Scientist: What stands out at this site on the target, a glutaredoxin family protein from Cetobacterium?

Colleague: A loop arginine, which the starting minibinder holds by both backbone and side chain. All structures and binding effects here are computed predictions, not experimental findings.

Scientist: The target sequence is: MKIILFTLPTCKYCIPAKELLNDRKDIKIINLESHEELAIKYGIRSVPTLIEERCNEFKSYVGLDQIQEFIKKNTYSKPCCKDN

The starting binder is: MQFFLAFRLKKSKKIFSMSFDPDLSEEEVRKKFKDFLEKIKKAVEDDPELRKEFRRAKRFIRRNFRLNLKDYKKEKKKLQ

Backbone model:
């Protein structure tokens, strides 16, 4: 499983999103300007957006409110495995 | 919240994108979208297969822009 935070350099709400996730070492932060192909893969329409991808499926958390919901789940990235 | 729109030409795999935020006026946002579409039109004008692909996709691109614009208007009202 991977966890990705998508950002843009001019995105003012991306700063607090990074701060909310600052203690998480399992989250990859990606600048959409250099990875436009990923925006298409995950259907990203705005930033900040967090993607939780498990095997070949993903769930999107759009904006600070939904990212806060993700944090409450207390889910961490791990290798994709059916029999955890 | 900053809004993002991307489109990929499947045969060439070239990607076009634009972004905008609530600080821009609606007029400026619509101009960015017009320029975005014009950039794609220029990129495909010499290839009949790419022109056909863009023509078929244009309705979908405009729909995605309208969804973003609806969310932009909501966000702009929050900012007053």

How do they meet?

Colleague: Binder Gln2 and Phe4 form backbone hydrogen bonds with target Val47 and Arg45, while binder Asn68 and Asp71 also engage that arginine. Phe4 rests against target Leu8, Leu32 and Ala39, and binder Ala6, Arg8 and Ile15 cover target Ile40.

Scientist: Is the first trial, with binder replacements p.Ile15Leu and p.Leu67Met, expected to bind less well than the start?

Colleague: Yes, weaker binding is predicted. On the second strand, Ile15 covers target Glu36, Glu37 and Ile40, but leucine reaches only Glu36, and binder Arg8 also leaves Ile40. Helical Met67 gains packing on target Arg45, apparently too little to compensate.

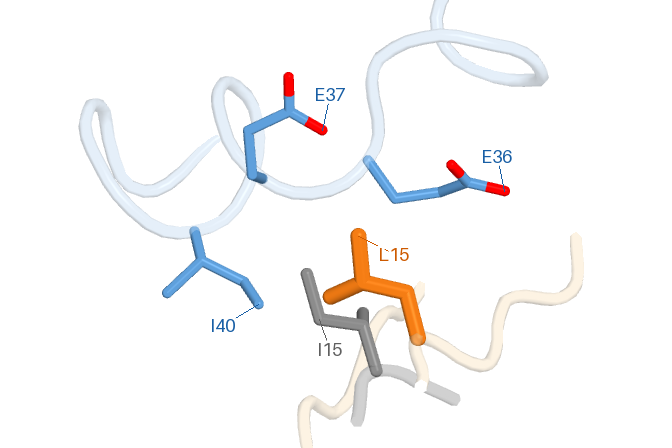
Replacement p.Ile15Leu near Glu36, Glu37 and Ile40, with old side chain gray, new orange and target residues blue. The close-ups each come from a single predicted structure, whose polar contacts are dashed; a bond that most other predictions lack is treated as absent in the text.

Scientist: What's the likely effect of p.Gln2Ile, p.Phe3Asn, p.Ser17Pro and p.Leu67Ile?

Colleague: A large predicted loss, with no reliable placement. Isoleucine cannot make Gln2's side-chain hydrogen bonds to target Thr10 and Cys11. Proline lacks the hydroxyl Ser17 offers target Glu36 and may disrupt its strand.

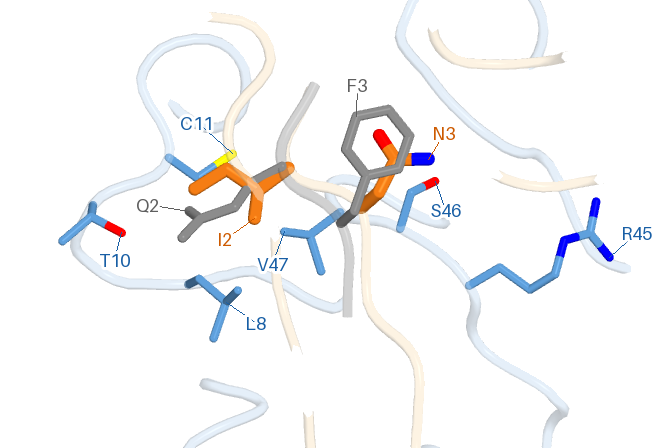
Replacements p.Gln2Ile and p.Phe3Asn near target Thr10, Cys11 and Ser46.

Scientist: Is the variant with p.Gln2Thr, p.Asp23Glu and p.Leu67Arg predicted to bind better or worse than the starting design?

Colleague: Better, by prediction, making this the current lead. Thr2 gives up glutamine's side-chain hydrogen bonds but keeps the backbone bond to target Val47 and now nestles against it. Glu23 makes no lasting contact, and Arg67 brings positive charge near target Arg45, so the contacts don't readily explain the gain.

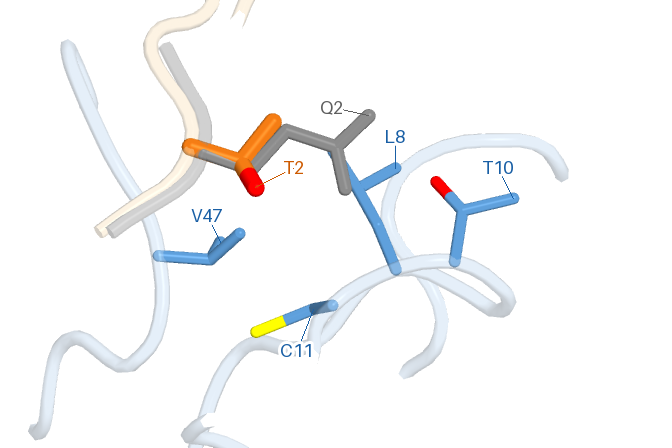
Replacement p.Gln2Thr near target Thr10, Cys11 and Val47.

Scientist: Is the variant with p.Thr2Gln, p.Arg8Leu, p.Ser19Thr and p.Lys41Glu expected to bind less well than the current lead?

Colleague: Yes, far weaker binding is expected, and the binder's position is uncertain. Arg8 lies against target Ile40, near acidic residues that may favor its charge over leucine. Ser19 only grazes the target and Lys41 makes no lasting contact.

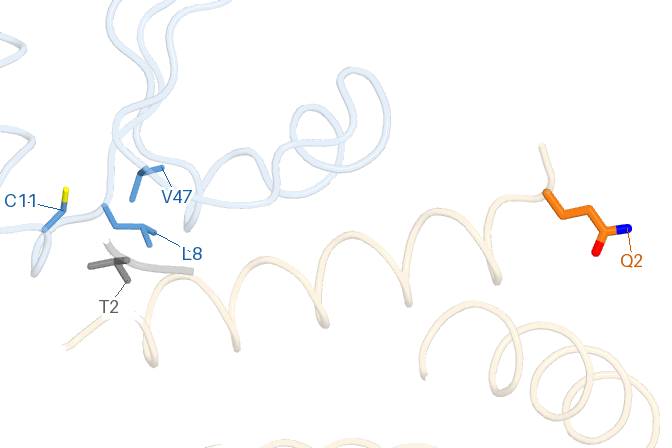
Replacement p.Thr2Gln, overlaid on the earlier pose, near target Leu8, Cys11 and Val47.

Scientist: What might p.Phe3Tyr, p.Phe7Tyr, p.Arg8Tyr and p.Asp71Gly do?

Colleague: They are predicted to weaken binding greatly. Tyr3 and Tyr8 preserve packing on target Ser46 and Ile40, while position 7 loses only a glancing contact. Gly71 removes the salt bridge to target Arg45 and may loosen its helix, making it the leading suspect.

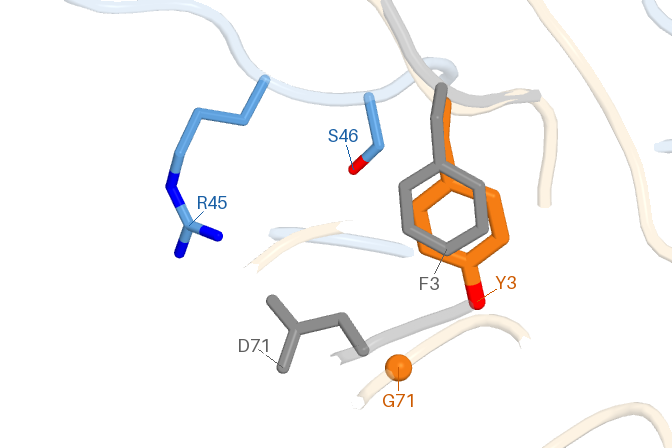
Replacements p.Phe3Tyr and p.Asp71Gly near target Arg45 and Ser46.

Scientist: Better or worse with p.Met1Trp and p.Phe3Glu?

Colleague: Much worse, the prediction says. Met1 packs against target Ser46 and Val62, and Phe3 against Ser46. The bulky tryptophan and charged glutamate merely skim this loop region.

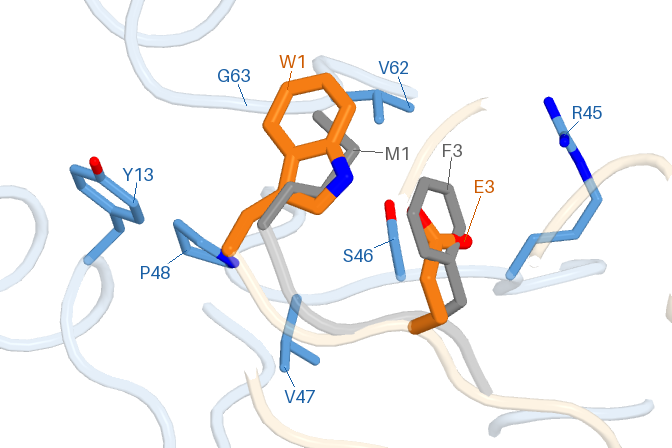
Replacements p.Met1Trp and p.Phe3Glu near target Ser46 and Val62.

Scientist: Is the variant with p.Thr2Gln, p.Glu23Asp, p.Arg55Glu and p.Arg67Lys expected to bind less well?

Colleague: Yes, weaker binding is predicted. Gln2 trades packing on target Val47 for its old hydrogen bonds, Asp23 forms a salt bridge with target Lys12, Lys67 only brushes target Arg45, and position 55 stays clear. Added polar contacts evidently don't guarantee improvement.

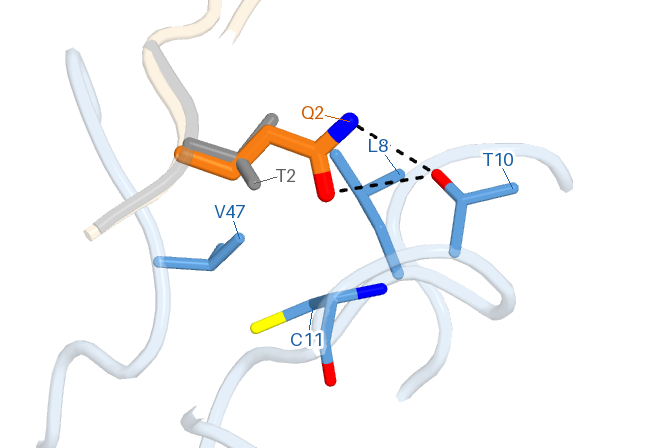
Replacement p.Thr2Gln near target Thr10, Cys11 and Val47.

Scientist: What's the likely effect of p.Phe3Gln and p.Lys13Gly?

Colleague: A predicted gain, and both carry into the current lead. Gln3 touches target Ser46 more lightly than phenylalanine, and position 13 stays off the interface. However, binder Met1 now reaches target Gly63 and binder Asp21 hydrogen-bonds to target Thr10, suggesting the binder settles differently.

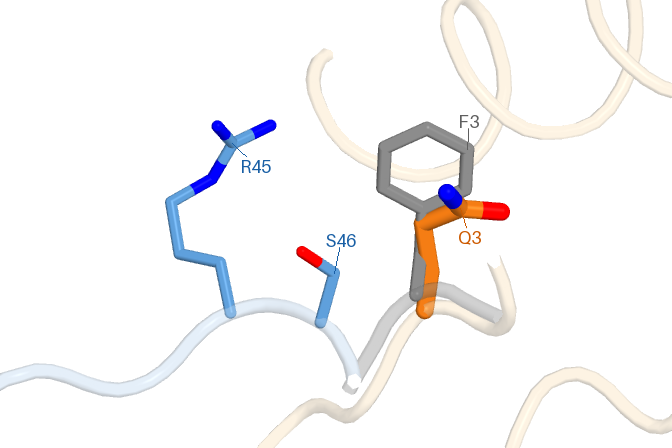
Replacement p.Phe3Gln near target Arg45 and Ser46.

Scientist: Is the variant with p.Gln3Glu, p.Arg8Phe and p.Glu75Trp predicted to bind better or worse?

Colleague: Far worse in the model, with no dependable pose. Gln3 and Glu75 make only light contacts, while Arg8 lies on target Ile40. Losing its positive charge beside the target's acidic helix may matter, though this trial cannot isolate that.

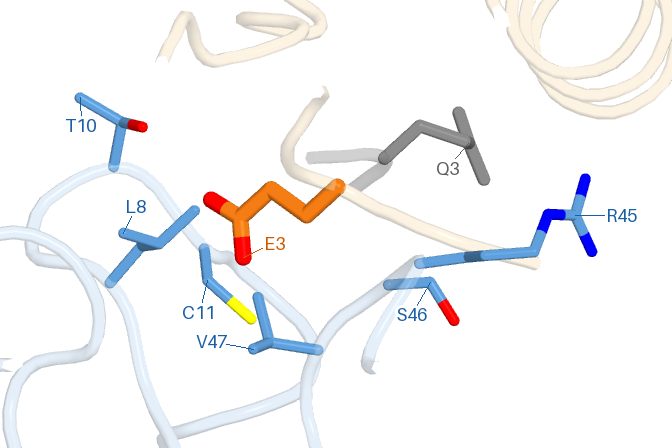
Replacement p.Gln3Glu, overlaid on the earlier pose, near target Arg45 and Ser46.

Scientist: Are p.Met1Ser, p.Thr2Gln and p.Asn68Asp expected to weaken binding?

Colleague: No, comparable binding is expected, and the current lead stays. Ser1 sheds methionine's packing and binder Asp21 releases target Thr10. In possible compensation, Gln2 bonds to target Thr10 and Cys11, and Asp68 turns a hydrogen bond with target Arg45 into a salt bridge.

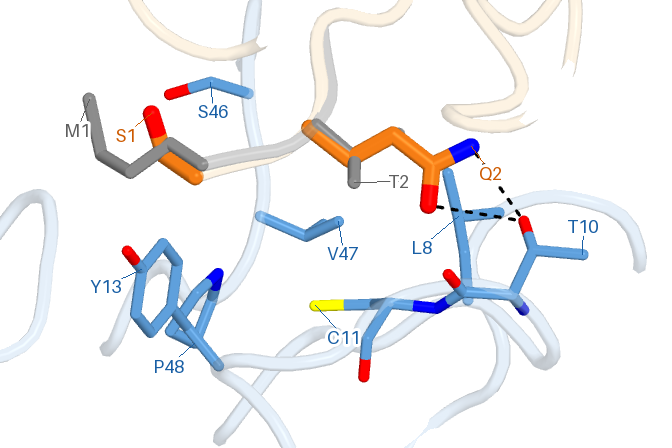
Replacements p.Thr2Gln and p.Met1Ser near target Thr10, Cys11 and Ser46.

Scientist: What's likely with p.Phe4Met, p.Phe7Tyr, p.Arg67Lys and p.Asn68Ile?

Colleague: A large predicted loss. Met4 keeps phenylalanine's contacts and extends to target Ile44 and Arg45, while positions 7 and 67 change little. Ile68 lies against Arg45 but cannot hydrogen-bond through its side chain, and binder Asp21 releases target Thr10. Losing those bonds or the rigid ring could be responsible.

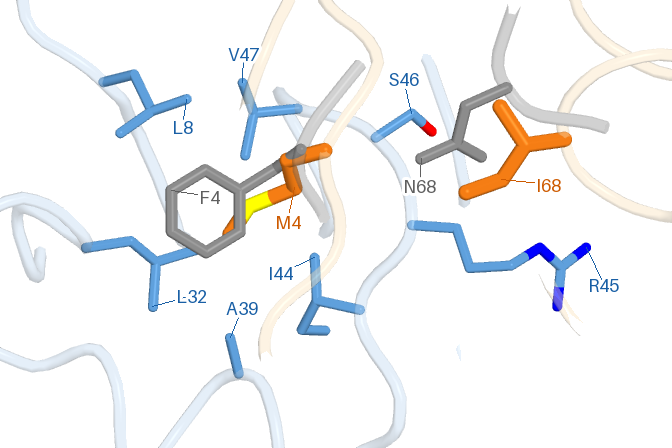
Replacements p.Phe4Met and p.Asn68Ile near target Leu32, Ile44 and Arg45.

Scientist: Better or worse with p.Phe4Tyr, p.Phe7Asn and p.Ser17Arg?

Colleague: Predicted to be far worse, without a trustworthy pose. Tyrosine may push a hydroxyl into the nonpolar patch of target Leu8, Leu32 and Ala39. Asn7 replaces a ring that hardly meets the target, and arginine may be too long for Ser17's place against target Glu36.

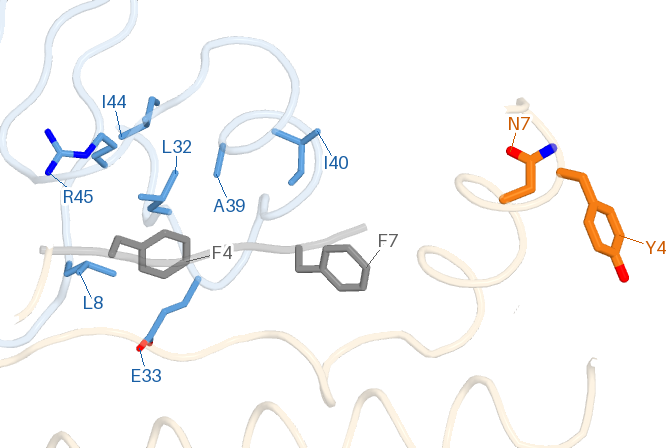
Replacements p.Phe4Tyr and p.Phe7Asn, overlaid on the earlier pose, near target Leu32, Ala39 and Ile40.

Scientist: Is the variant with p.Thr2Gln, p.Gln3Phe and p.Arg67Leu expected to bind less well?

Colleague: Yes, much weaker binding is predicted. These starting residues restore hydrogen bonds at position 2 and packing on target Ser46. But Leu67 loses arginine's packing on target Arg45, and the Met1 and Asp21 contacts gained alongside Gln3 vanish, suggesting the binder's seating matters more.

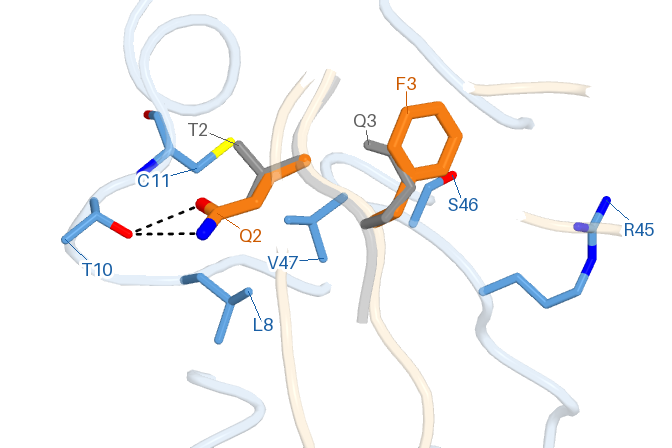
Replacements p.Thr2Gln and p.Gln3Phe near target Thr10, Cys11 and Ser46.

Scientist: What's the likely effect of p.Met1Glu, p.Thr2Ile, p.Glu23Asp and p.Arg67Glu?

Colleague: A steep predicted loss, with no convincing placement. Glu1 puts charge where methionine packs on target Val62, and Ile2 removes a hydroxyl beside target Cys11. Asp23 shortens a side chain lacking contacts. Glu67 should complement target Arg45, yet doesn't rescue the combination.

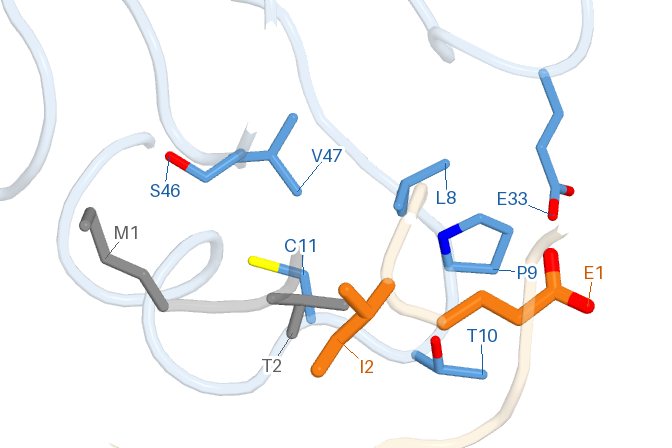
Replacements p.Met1Glu and p.Thr2Ile, overlaid on the earlier pose, near target Cys11, Ser46 and Val47.

Scientist: Is the variant with p.Met1Ser, p.Thr2His, p.Lys31Arg and p.Asn68Asp predicted to bind better or worse?

Colleague: Much worse, by prediction. Ser1 and Asp68 behave much as in the earlier comparable variant, and Arg31 stays off the interface. His2 packs broadly around target Thr10 and Cys11 without glutamine's hydrogen bonds, so it is the likelier cause.

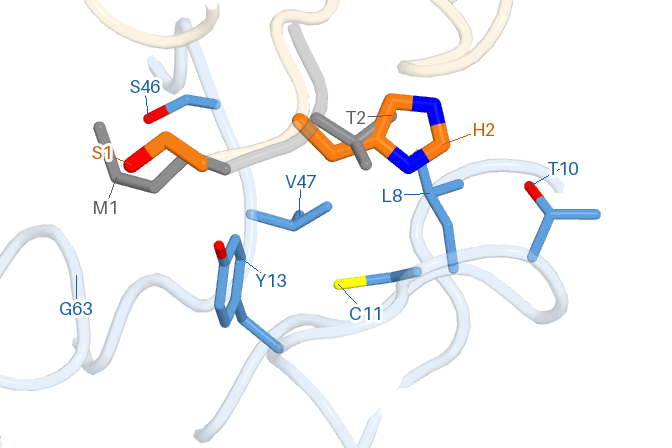
Replacements p.Thr2His and p.Met1Ser near target Thr10, Cys11 and Ser46.

Scientist: Is the variant with p.Phe4Ile and p.Ile15Gln expected to bind less well?

Colleague: Yes, far weaker binding is expected, with no settled pose. Isoleucine offers less surface than phenylalanine to target Leu32 and Ala39, and polar glutamine probably covers target Ile40 poorly.

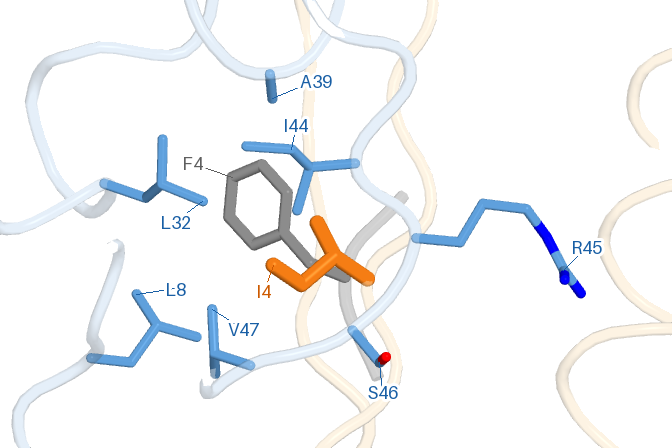
Replacement p.Phe4Ile, overlaid on the earlier pose, near target Leu8, Leu32 and Ala39.

Scientist: What might p.Met1Ser, p.Phe4Trp, p.Leu24Met and p.Phe60Met do?

Colleague: They are predicted to improve binding, so this becomes the current lead. Trp4 leaves target Leu8 but spans Leu32, Glu36, Ala39 and Ile40, keeping its backbone bond. Binder Glu23 gains a salt bridge to target Lys12, and Arg67 bonds to target Arg45's backbone, though Ser17 packs less and Asp21 releases target Thr10. Ser1 touches lightly and neither new methionine makes lasting contact, so the larger ring is a plausible but unproven cause.

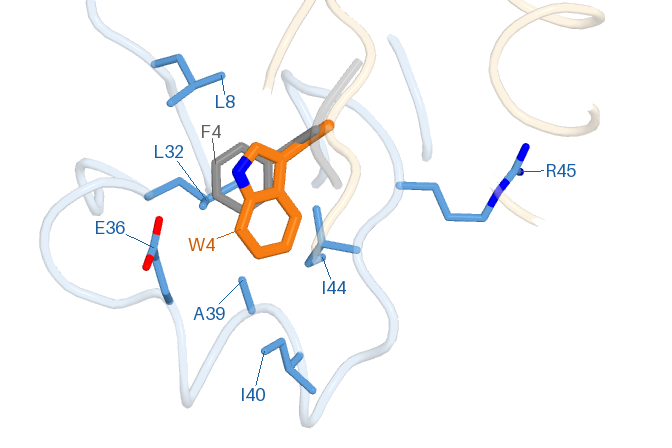
Replacement p.Phe4Trp near target Leu32, Glu36, Ala39 and Ile40.

Scientist: Better or worse with p.Ala6Ile, p.Ile15Arg, p.Glu23Ala and p.Asn68Phe?

Colleague: Far worse is the prediction, and the pose is unresolved. Ile6 and Arg15 may crowd target Ile40, Ala23 cannot pair with target Lys12, and Phe68 lacks asparagine's hydrogen-bonding group for target Arg45.

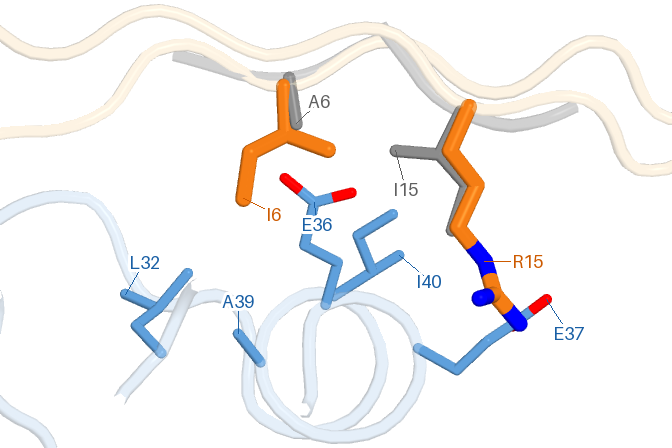
Replacements p.Ile15Arg and p.Ala6Ile, overlaid on the earlier pose, near target Glu36, Glu37 and Ile40.

Scientist: Which design is best overall?

Colleague: The Trp4 design, predicted to bind far better than the start, with a confidently modelled interface: STQWLAFRLKKSGKIFSMSFDPEMSEEEVRKKFKDFLEKIKKAVEDDPELRKEFRRAKRMIRRNFRRNLKDYKKEKKKLQ

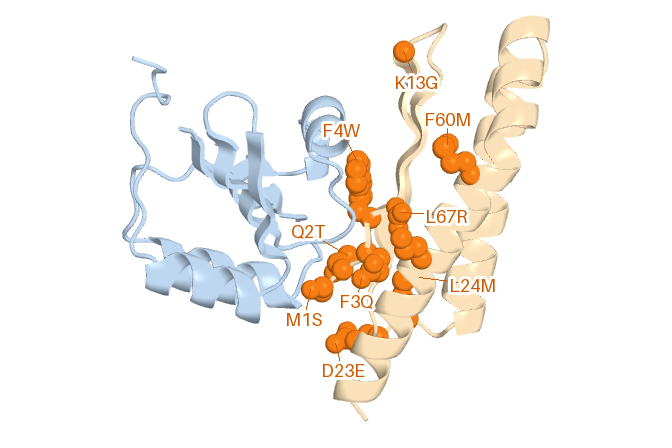
The final complex, with target pale blue, binder pale orange and side chains differing from the start as orange spheres.

Scientist: What does this target want from a binder?

Colleague: The predictions favor backbone pairing from binder positions 2 and 4 to target Val47 and Arg45, with threonine at 2 and a large aromatic, tryptophan, at 4. Around target Ile40 they favor small Ala6 and branched Ile15, with Ser17 bonding to target Glu36 and Arg8 pairing with target Glu37. Binder Arg67, Asn68 and Asp71 surround target Arg45, and Glu23 meets target Lys12.

They disfavor designs that replace Arg8 or Ile15, lose the ring at 4, put glutamate at 3, or remove the polar groups at 68 and 71. Since replacements always come in groups, these preferences remain inferences.